# Fitting a nanobody to a DUF3253 protein

A surface that mixes oily side chains, charges and exposed backbone poses a chemical problem: a binder must cover the nonpolar parts without stranding polar groups away from water. The target here, a DUF3253 domain-containing protein from a Rhodospirillaceae bacterium, presented such a surface across its helices and loops.

Target sequence: MNDAVPKPPPPELDPIAQAILDFLCLQEPPADVKPIEVAKFVATKRARRAASPNLWRRYLPAVRQQGKFLARQGRILIIHRGQPADPNSVKGLVRYRLVETDAKVDA

Starting nanobody: EVQLVESGGGLVQPGGSLTLSCAASGSINSDYTVAWYRQAPGKKRELVAGIVGGGSTFYMDSVKGRFTISRDNAKNSVYLQMNSLRAEDTAVYYCTARNGPIYYTPESYYWGQGTLVTVSS

This is the structural model for those sequences.
């Protein structure tokens, strides 16, 4: 399945946190994505009926909350005005960037 | 250690269809995120479609309803069905694979060499 010595999986994440990581993993590095893009991605995944063009609005608060959680965990950077920001104090428009991990197994 | 090889590109008229294939030489499983990118001449490379681990799909707005990404894990292959092709879809298409967000390393992020799609009358 994986390389020679697989790294143990991290603890299970909130589905919205996982969606942030999944969406970032789709992007060519380096990439800074907006929370609304993640919310739209989540809405597409969760749609149970044909059209719900505003469903993403229901997920945006959770995306923002989970983005801060992931940033506190060191899994992503919250980007404000092009620079990494402190997830505990940042205000205004932000983007998310995946933190690159070295190639070593087990952190 | 995983090599990705795209095929299925070619010349097609507007409104036509093509299926792109991406064969992996190493094992990729359902936890891998797979995607197609494209780059038109003089343009930046852009994400076209993807399948994340767990099976959720993504499409850029301009291809929704026209393109379908799929994967066949038994064949280690990823496909992009492209219907209703337009001139602006002309580009080199690249297949990518990476182990999901759990591990992001250079060794787990793979790109194919690309396959050219030309949409022209």
């Amino acid at each position: 399945m994986n390389d020679a010595v697989p790294k143990p999986p991290p603890p299970e994440l909130d589905p919205i946190a996982q969606a942030i990581l999944d969406f970032l993993c789709l992007q060519e590095p380096p990439a800074d994505v907006k929370p609304i893009e993640v919310a739209k991605f989540v809405a597409t995944k969760r749609a149970r009926r044909a059209a719900s063009p505003n469903l993403w609005r229901r997920y945006l608060p959770a995306v923002r909350q989970q983005g801060k959680f992931l940033a506190r965990q060191g899994r992503i950077l919250i980007i404000h005005r092009g620079q990494p920001a402190d997830p505990n104090s940042v205000k205004g428009l932000v983007r998310y960037r995946l933190v690159e991990t070295d190639a070593k197994v087990d952190a | 250690e995983v090599q990705l090889v795209e095929s299925g590109g070619g010349l097609v008229q507007p409104g036509g269809s093509l299926t792109l294939s991406c064969a992996a030489s190493g094992s990729i499983n359902s936890d891998y995120t797979v995607a197609w990118y494209r780059q038109a001449p003089g343009k930046k490379r852009e994400l076209v479609a993807g399948i994340v681990g767990g099976g959720s799909t993504f499409y850029m707005d301009s291809v929704k309803g026209r393109f379908t990404i799929s994967r066949d894990n038994a064949k280690n292959s990823v496909y992009l069905q492209m219907n209703s092709l337009r001139a602006e879809d002309t580009a080199v298409y690249y297949c990518t694979a990476r182990n999901g967000p759990i591990y992001y390393t250079p060794e787990s992020y793979y790109w194919g060499q690309g396959t050219l799609v030309t949409v022209s009358s």

All structures were predicted by computer, and all outcomes were calculated from their interfaces rather than measured. Each variant was compared with the parent sequence, meaning the best design up to that point. Numbering runs sequentially along each chain, not by an antibody scheme.

## 1. R98V

Binder Arg98, in CDR3, lay against target Cys25 and hydrogen-bonded to its backbone. Predicted binding after R98V deteriorated sharply. The variant could not be placed reliably, but valine's short side chain probably sacrificed both reach and hydrogen bonding.

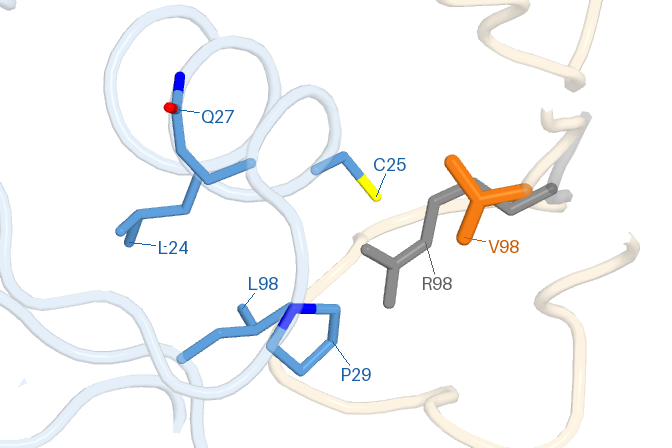
R98V overlaid on the parent pose, with the old side chain gray, the new one orange, and target Cys25, Gln27 and Pro29 blue. Dashes in these pictures mark polar contacts in a single prediction; the description keeps to bonds found in a majority of the models.

## 2. T33W

Binder Thr33, in CDR1, rested on target Cys25 and Leu26. In the modelled complex, the T33W variant bound less favorably than the parent sequence. Its placement was uncertain; the indole may have been too bulky to fit beside the helix.

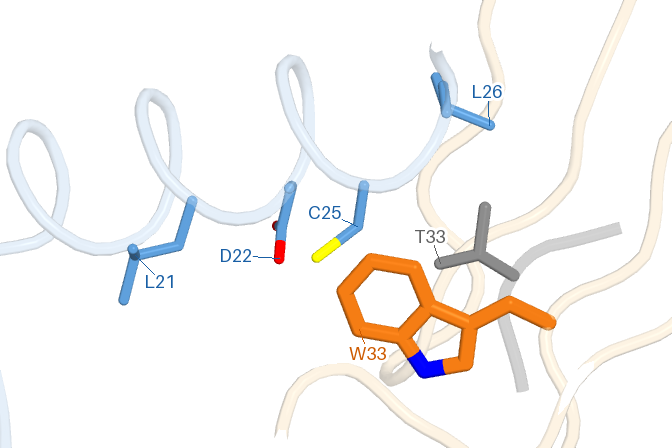
T33W with target Leu21, Asp22, Cys25 and Leu26.

## 3. R98Q

Glutamine replaced binder Arg98, the hydrogen-bond partner of target Cys25. With R98Q introduced, the computed complex was much weaker. No dependable pose emerged, and the result suggested that a shorter, neutral hydrogen-bond donor could not stand in for arginine.

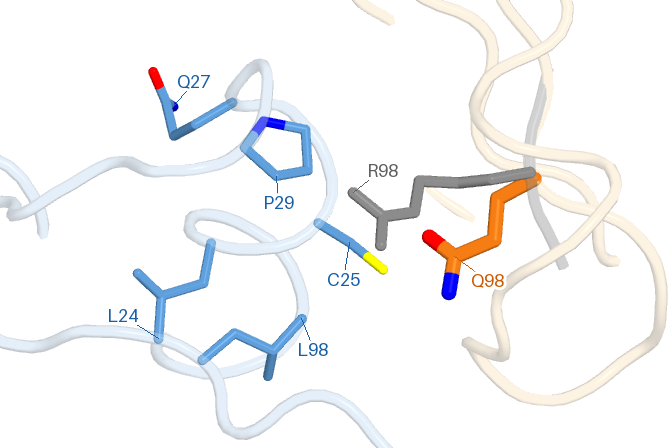
R98Q overlaid on the parent pose, with target Cys25, Gln27 and Pro29.

## 4. G50E

Binder Gly50, in CDR2, only grazed target Leu26. G50E amounted to a large downgrade in predicted binding. The binding geometry was unresolved, though a charged side chain plausibly fitted poorly so near a leucine.

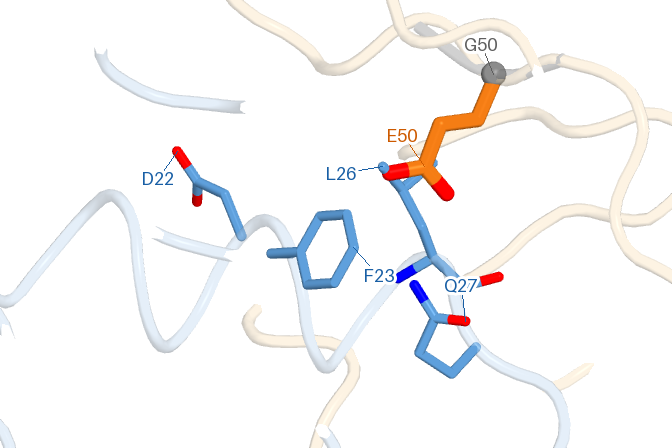
G50E overlaid on the parent pose, with target Asp22, Phe23 and Leu26.

## 5. I102Y+E107R

In the binder's CDR3, Ile102 brushed target Arg75, and Glu107 brushed target Ala103. With I102Y+E107R, the binder was expected to hold the target more avidly, and this became the parent sequence.

Binder Tyr102 lay against target Gln18 and hydrogen-bonded to it, while binder Arg107 scarcely reached target Ala107. The pose shifted: binder Arg98 traded its bond to the target Cys25 backbone for a salt bridge with target Glu100, and binder Tyr104 left target Leu98. The new polar pairings may have helped, but neither mutation was tested alone.

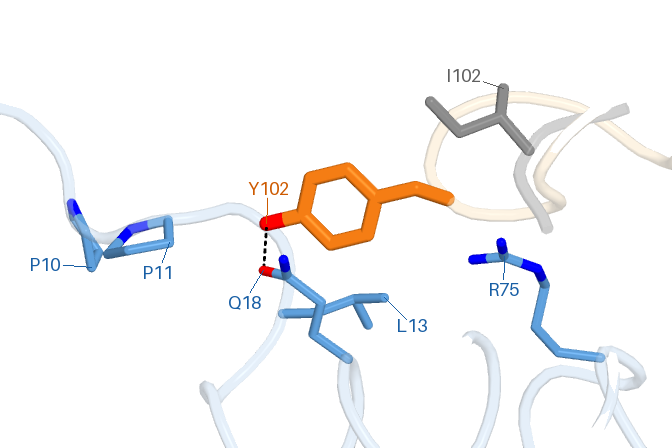
I102Y with target Pro10, Gln18 and Arg75.

## 6. G100S

Binder Gly100, in CDR3, made marginal contact with target Cys25. The models suggested that G100S made binding neither stronger nor weaker. Serine found no lasting partner, so its hydroxyl apparently added nothing, and glycine stayed.

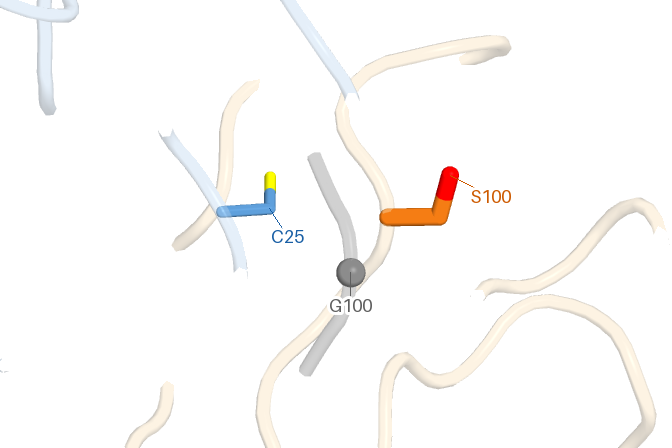
G100S with target Cys25.

## 7. T105N

Binder Thr105, in CDR3, lightly touched target Thr101. Predicted binding after T105N remained comparable. Asparagine met target Thr101 and hydrogen-bonded to target Arg75; binder Tyr103 reached target Pro9 and Pro10, and binder Tyr104 reached target Lys7. These additions brought no evident benefit, for reasons the contacts did not reveal, and the mutation was not kept.

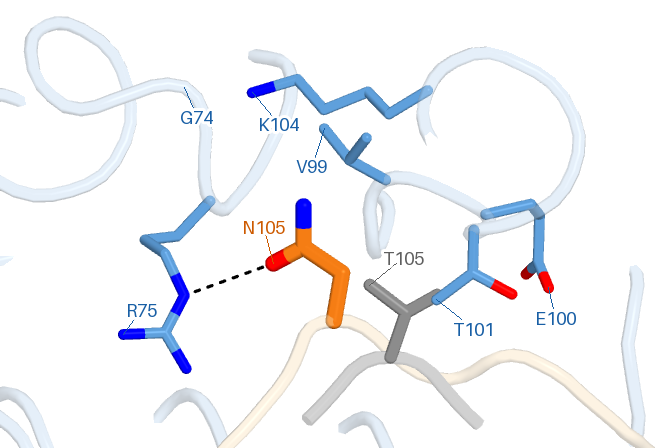
T105N with target Arg75, Glu100 and Thr101.

## 8. T33A

Alanine replaced binder Thr33, which still sat against target Cys25 and Leu26. In the modelled complex, T33A bound more favorably than the parent sequence and was carried forward.

Ala33 kept only the Cys25 contact. Elsewhere, binder Ser56 gained a hydrogen bond to target Lys45, and binder Leu47 came away from target Leu26. A smaller side chain probably let the helix settle more comfortably, consistent with the result for tryptophan.

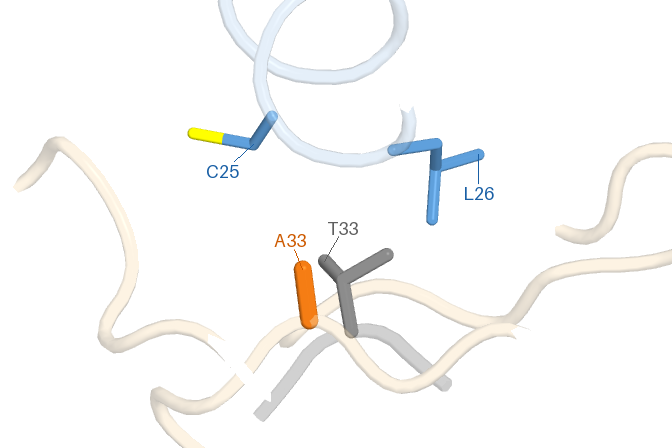
T33A with target Cys25 and Leu26.

## 9. A33M+P101L

Binder Ala33 touched target Cys25. Binder Pro101, in CDR3, lay on target Leu21 and Cys25, its backbone hydrogen-bonded to target Arg75. With A33M+P101L introduced, the predicted complex was far weaker.

Met33 contacted target Asp22 and Cys25, while Leu101 merely skimmed target Pro10. In the shifted pose, binder Leu47 regained target Leu26, but binder Arg98 lost target Gln27 and Pro29, and binder Tyr102 no longer rested on target Gln18. Crowding by methionine, loss of proline's rigidity, or both could have been responsible.

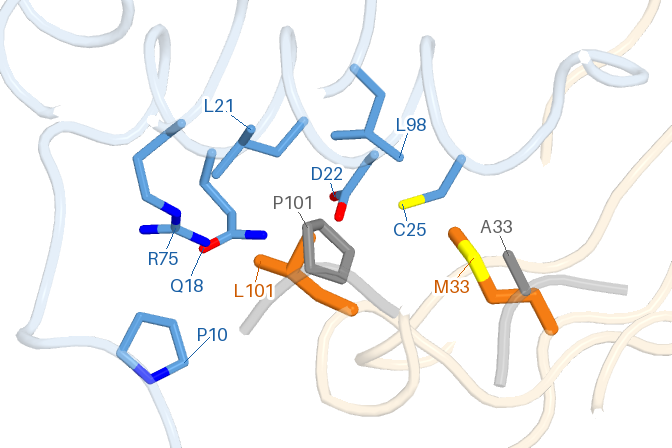
A33M+P101L with target Pro10, Leu21, Asp22 and Cys25.

## 10. F58Y+S108R

Binder Phe58, in CDR2, nestled among target Phe23, Leu26 and Phe41, whereas binder Ser108, in CDR3, had no stable target partner. F58Y+S108R proved neutral for computed binding and was not retained. Tyrosine kept the same neighbors and arginine found none, suggesting that either aromatic ring suited this hydrophobic patch.

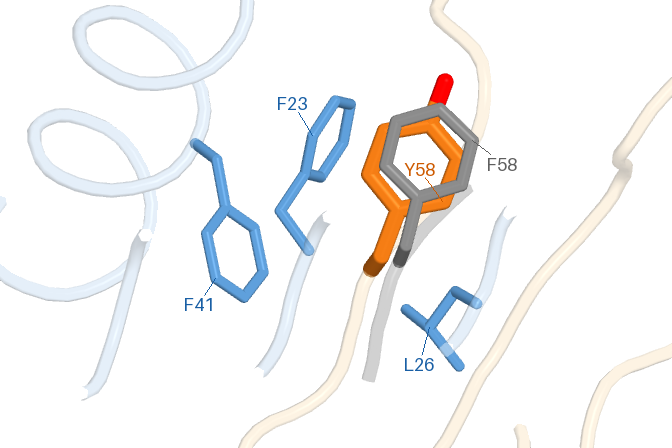
F58Y with target Phe23, Leu26 and Phe41.

## 11. R98K

Binder Arg98 now touched target Cys25 and Pro29, hydrogen-bonded to the target Gln27 backbone, and paired with target Glu100. With R98K, the binder was expected to hold the target less avidly.

Lysine kept only Cys25, although binder Lys64 gained a hydrogen bond to target Thr44 and binder Pro106 met target Val105. Positive charge alone seemed insufficient, perhaps because arginine's broad guanidinium group can engage backbone and carboxylate together.

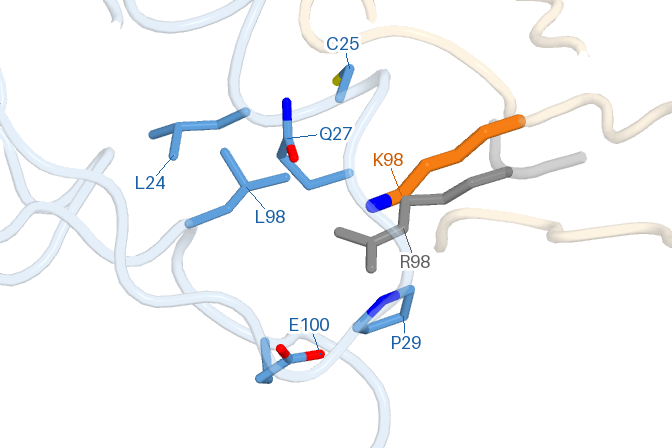
R98K with target Cys25, Gln27, Pro29 and Glu100.

## 12. R98F+P106K

Binder Arg98 linked target Gln27 and Glu100, while binder Pro106, also in CDR3, skirted target Thr101 and Asp102. The models gave reason to expect much weaker binding from R98F+P106K.

Phe98 lay on target Cys25 and Leu26, and Lys106 grazed target Thr101. As the pose moved, binder Ala33 lost target Cys25, binder Leu47 met target Leu26, and binder Arg107 paired with target Glu100. Losing the polar bonds of Arg98 was a likely cost, though the mutations were not separated.

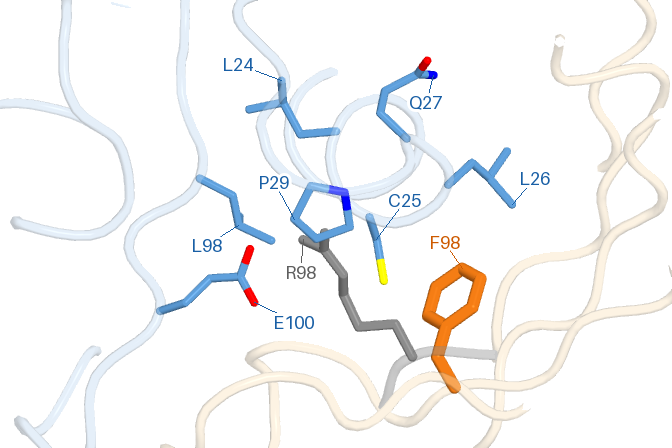
R98F with target Cys25, Leu26, Gln27 and Glu100.

## 13. G50V

Valine replaced binder Gly50, at the edge of target Leu26. Predicted binding after G50V deteriorated severely, and no trustworthy pose was found. Since both charged and nonpolar replacements fared badly, the position probably required glycine's small size or backbone freedom.

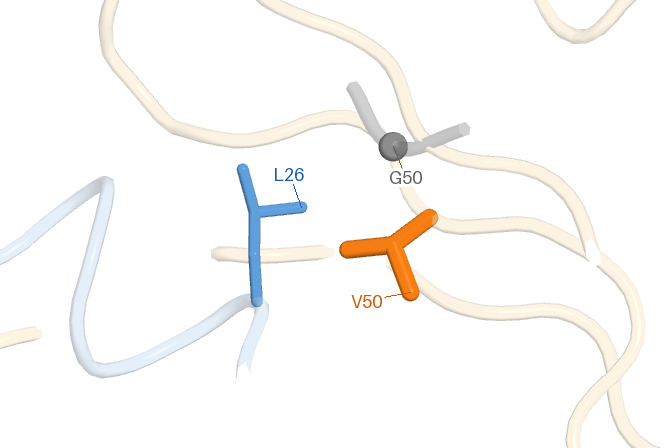
G50V with target Leu26.

## 14. T57Y

Binder Thr57, in CDR2, made glancing contact with target Phe41. In the modelled complex, T57Y bound far less favorably than the parent sequence. Tyrosine touched Phe41 just as faintly, so the contacts did not explain the loss.

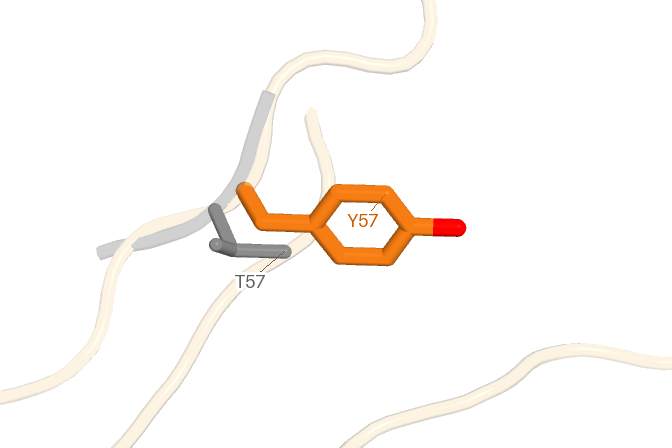
T57Y, with no target residue near enough to be drawn.

## 15. P106V

Binder Pro106 lay at the fringe of target Thr101 and Asp102. With P106V introduced, the computed complex was essentially no different in strength. Valine only brushed Thr101, suggesting a peripheral position, and proline stayed.

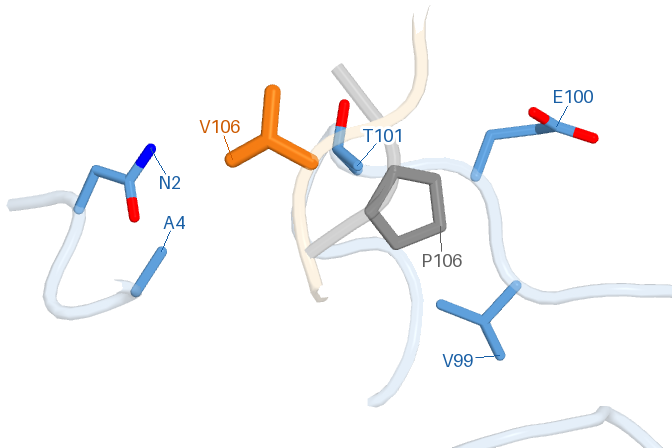
P106V with target Val99, Glu100 and Thr101.

## 16. R98G+Y103F

Binder Arg98 engaged target Cys25, Gln27, Pro29 and Glu100, while binder Tyr103, in CDR3, hardly reached target Lys7. R98G+Y103F amounted to a major downgrade in predicted binding. The variant had no reliable placement. Removal of the arginine side chain was the likelier cause, given earlier variants, but a contribution from Y103F could not be excluded.

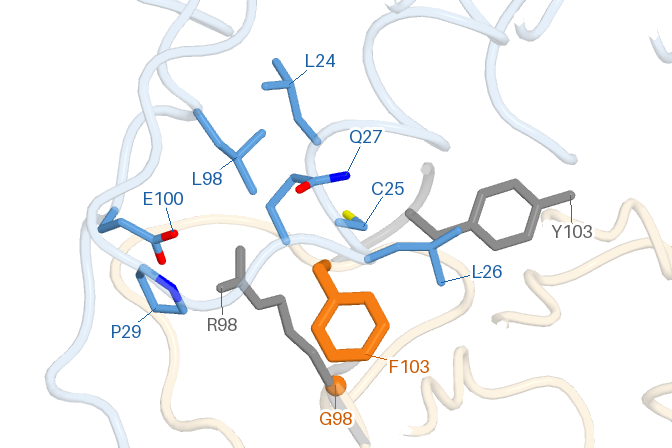
R98G+Y103F overlaid on the parent pose, with target Cys25, Gln27 and Glu100.

## 17. R98H

Histidine replaced binder Arg98, between the target's Gln27 backbone and Glu100. With R98H, the binder was expected to hold the target much less avidly.

His98 touched target Cys25 and hydrogen-bonded to its backbone, and binder Arg107 paired with target Glu100. However, binder Ala33 and Pro101 lost target Cys25 and Leu21, respectively, and binder Ser56 lost its hydrogen bond to target Lys45. The shorter, mostly neutral imidazole apparently could not span arginine's partners.

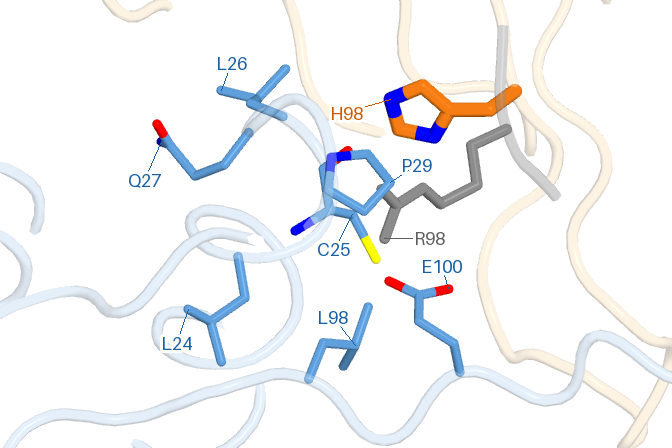
R98H with target Cys25, Gln27 and Glu100.

## 18. S56D+Y109N

Binder Ser56, in CDR2, touched and hydrogen-bonded to target Lys45; binder Tyr109, in CDR3, covered target Glu28 and Pro29. The models suggested that S56D+Y109N made binding neither stronger nor weaker, and the parent sequence stood.

Asp56 stayed against Lys45 without the hydrogen bond and approached the like charge of target Asp22, while Asn109 only grazed Pro29. The contacts looked poorer and did not account for the unchanged outcome.

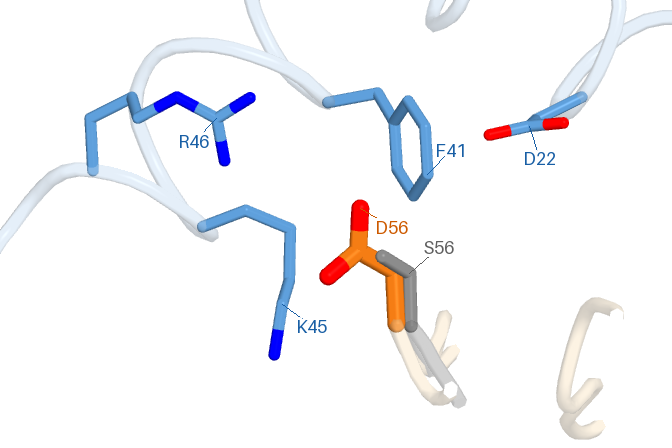
S56D with target Asp22, Phe41 and Lys45.

## 19. P101R

Binder Pro101 rested on target Leu21 and Cys25, with a backbone hydrogen bond to target Arg75. Predicted binding after P101R improved, and the mutation was kept.

Arg101 lay against target Gln18, taking over that packing from binder Tyr102, while binder Val52 and Ser56 gained contact with target Phe41. The long, polar side chain may have suited Gln18 and allowed CDR2 to sit closer.

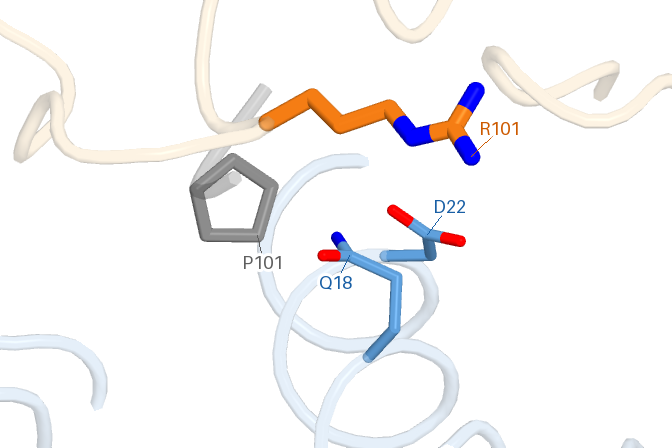
P101R with target Gln18 and Asp22, the previous binder overlaid on the new pose.

## What the predictions favor

The best design carried T33A+P101R+I102Y+E107R. It ranked far above the start in predicted binding, with moderate confidence in its modelled interface.

Final sequence: EVQLVESGGGLVQPGGSLTLSCAASGSINSDYAVAWYRQAPGKKRELVAGIVGGGSTFYMDSVKGRFTISRDNAKNSVYLQMNSLRAEDTAVYYCTARNGRYYYTPRSYYWGQGTLVTVSS

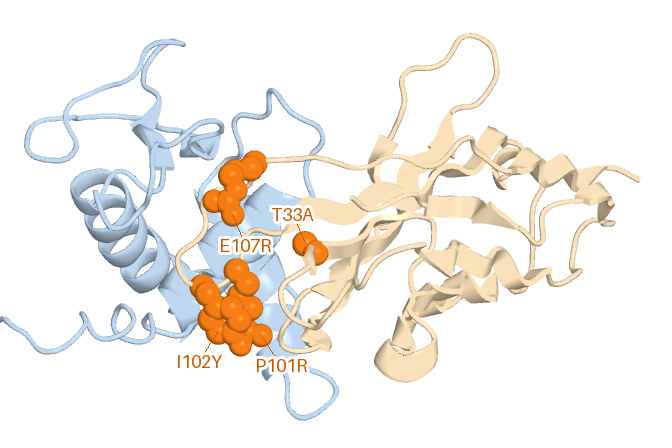
The whole final complex, with the target pale blue, the binder pale orange, and side chains that differ from the start as orange spheres.

Most clearly, the predictions favored arginine at binder position 98, where it joined target Cys25, the Gln27 backbone and Glu100. Every variant replacing it fell behind, even with lysine. Beside target Cys25 and Leu26, they favored small binder residues: alanine at 33 and glycine at 50.

Binder Val52 and an aromatic ring at 58 covered the hydrophobic patch of target Phe23, Leu26 and Phe41. Near target Gln18, the favored binder had Arg101 and Tyr102, although tyrosine arrived together with Arg107. Binder framework residues Tyr37, Arg45 and Trp111 surrounded target Glu28, supplying backbone hydrogen bonding, a salt bridge and packing, but were never varied.

The changes to avoid were replacing binder Arg98, adding bulk at 33 or 50, and putting tyrosine at 57. Modest substitutions at binder positions 100, 105 and 106 were tolerated, but added contacts alone did not ensure better predicted binding.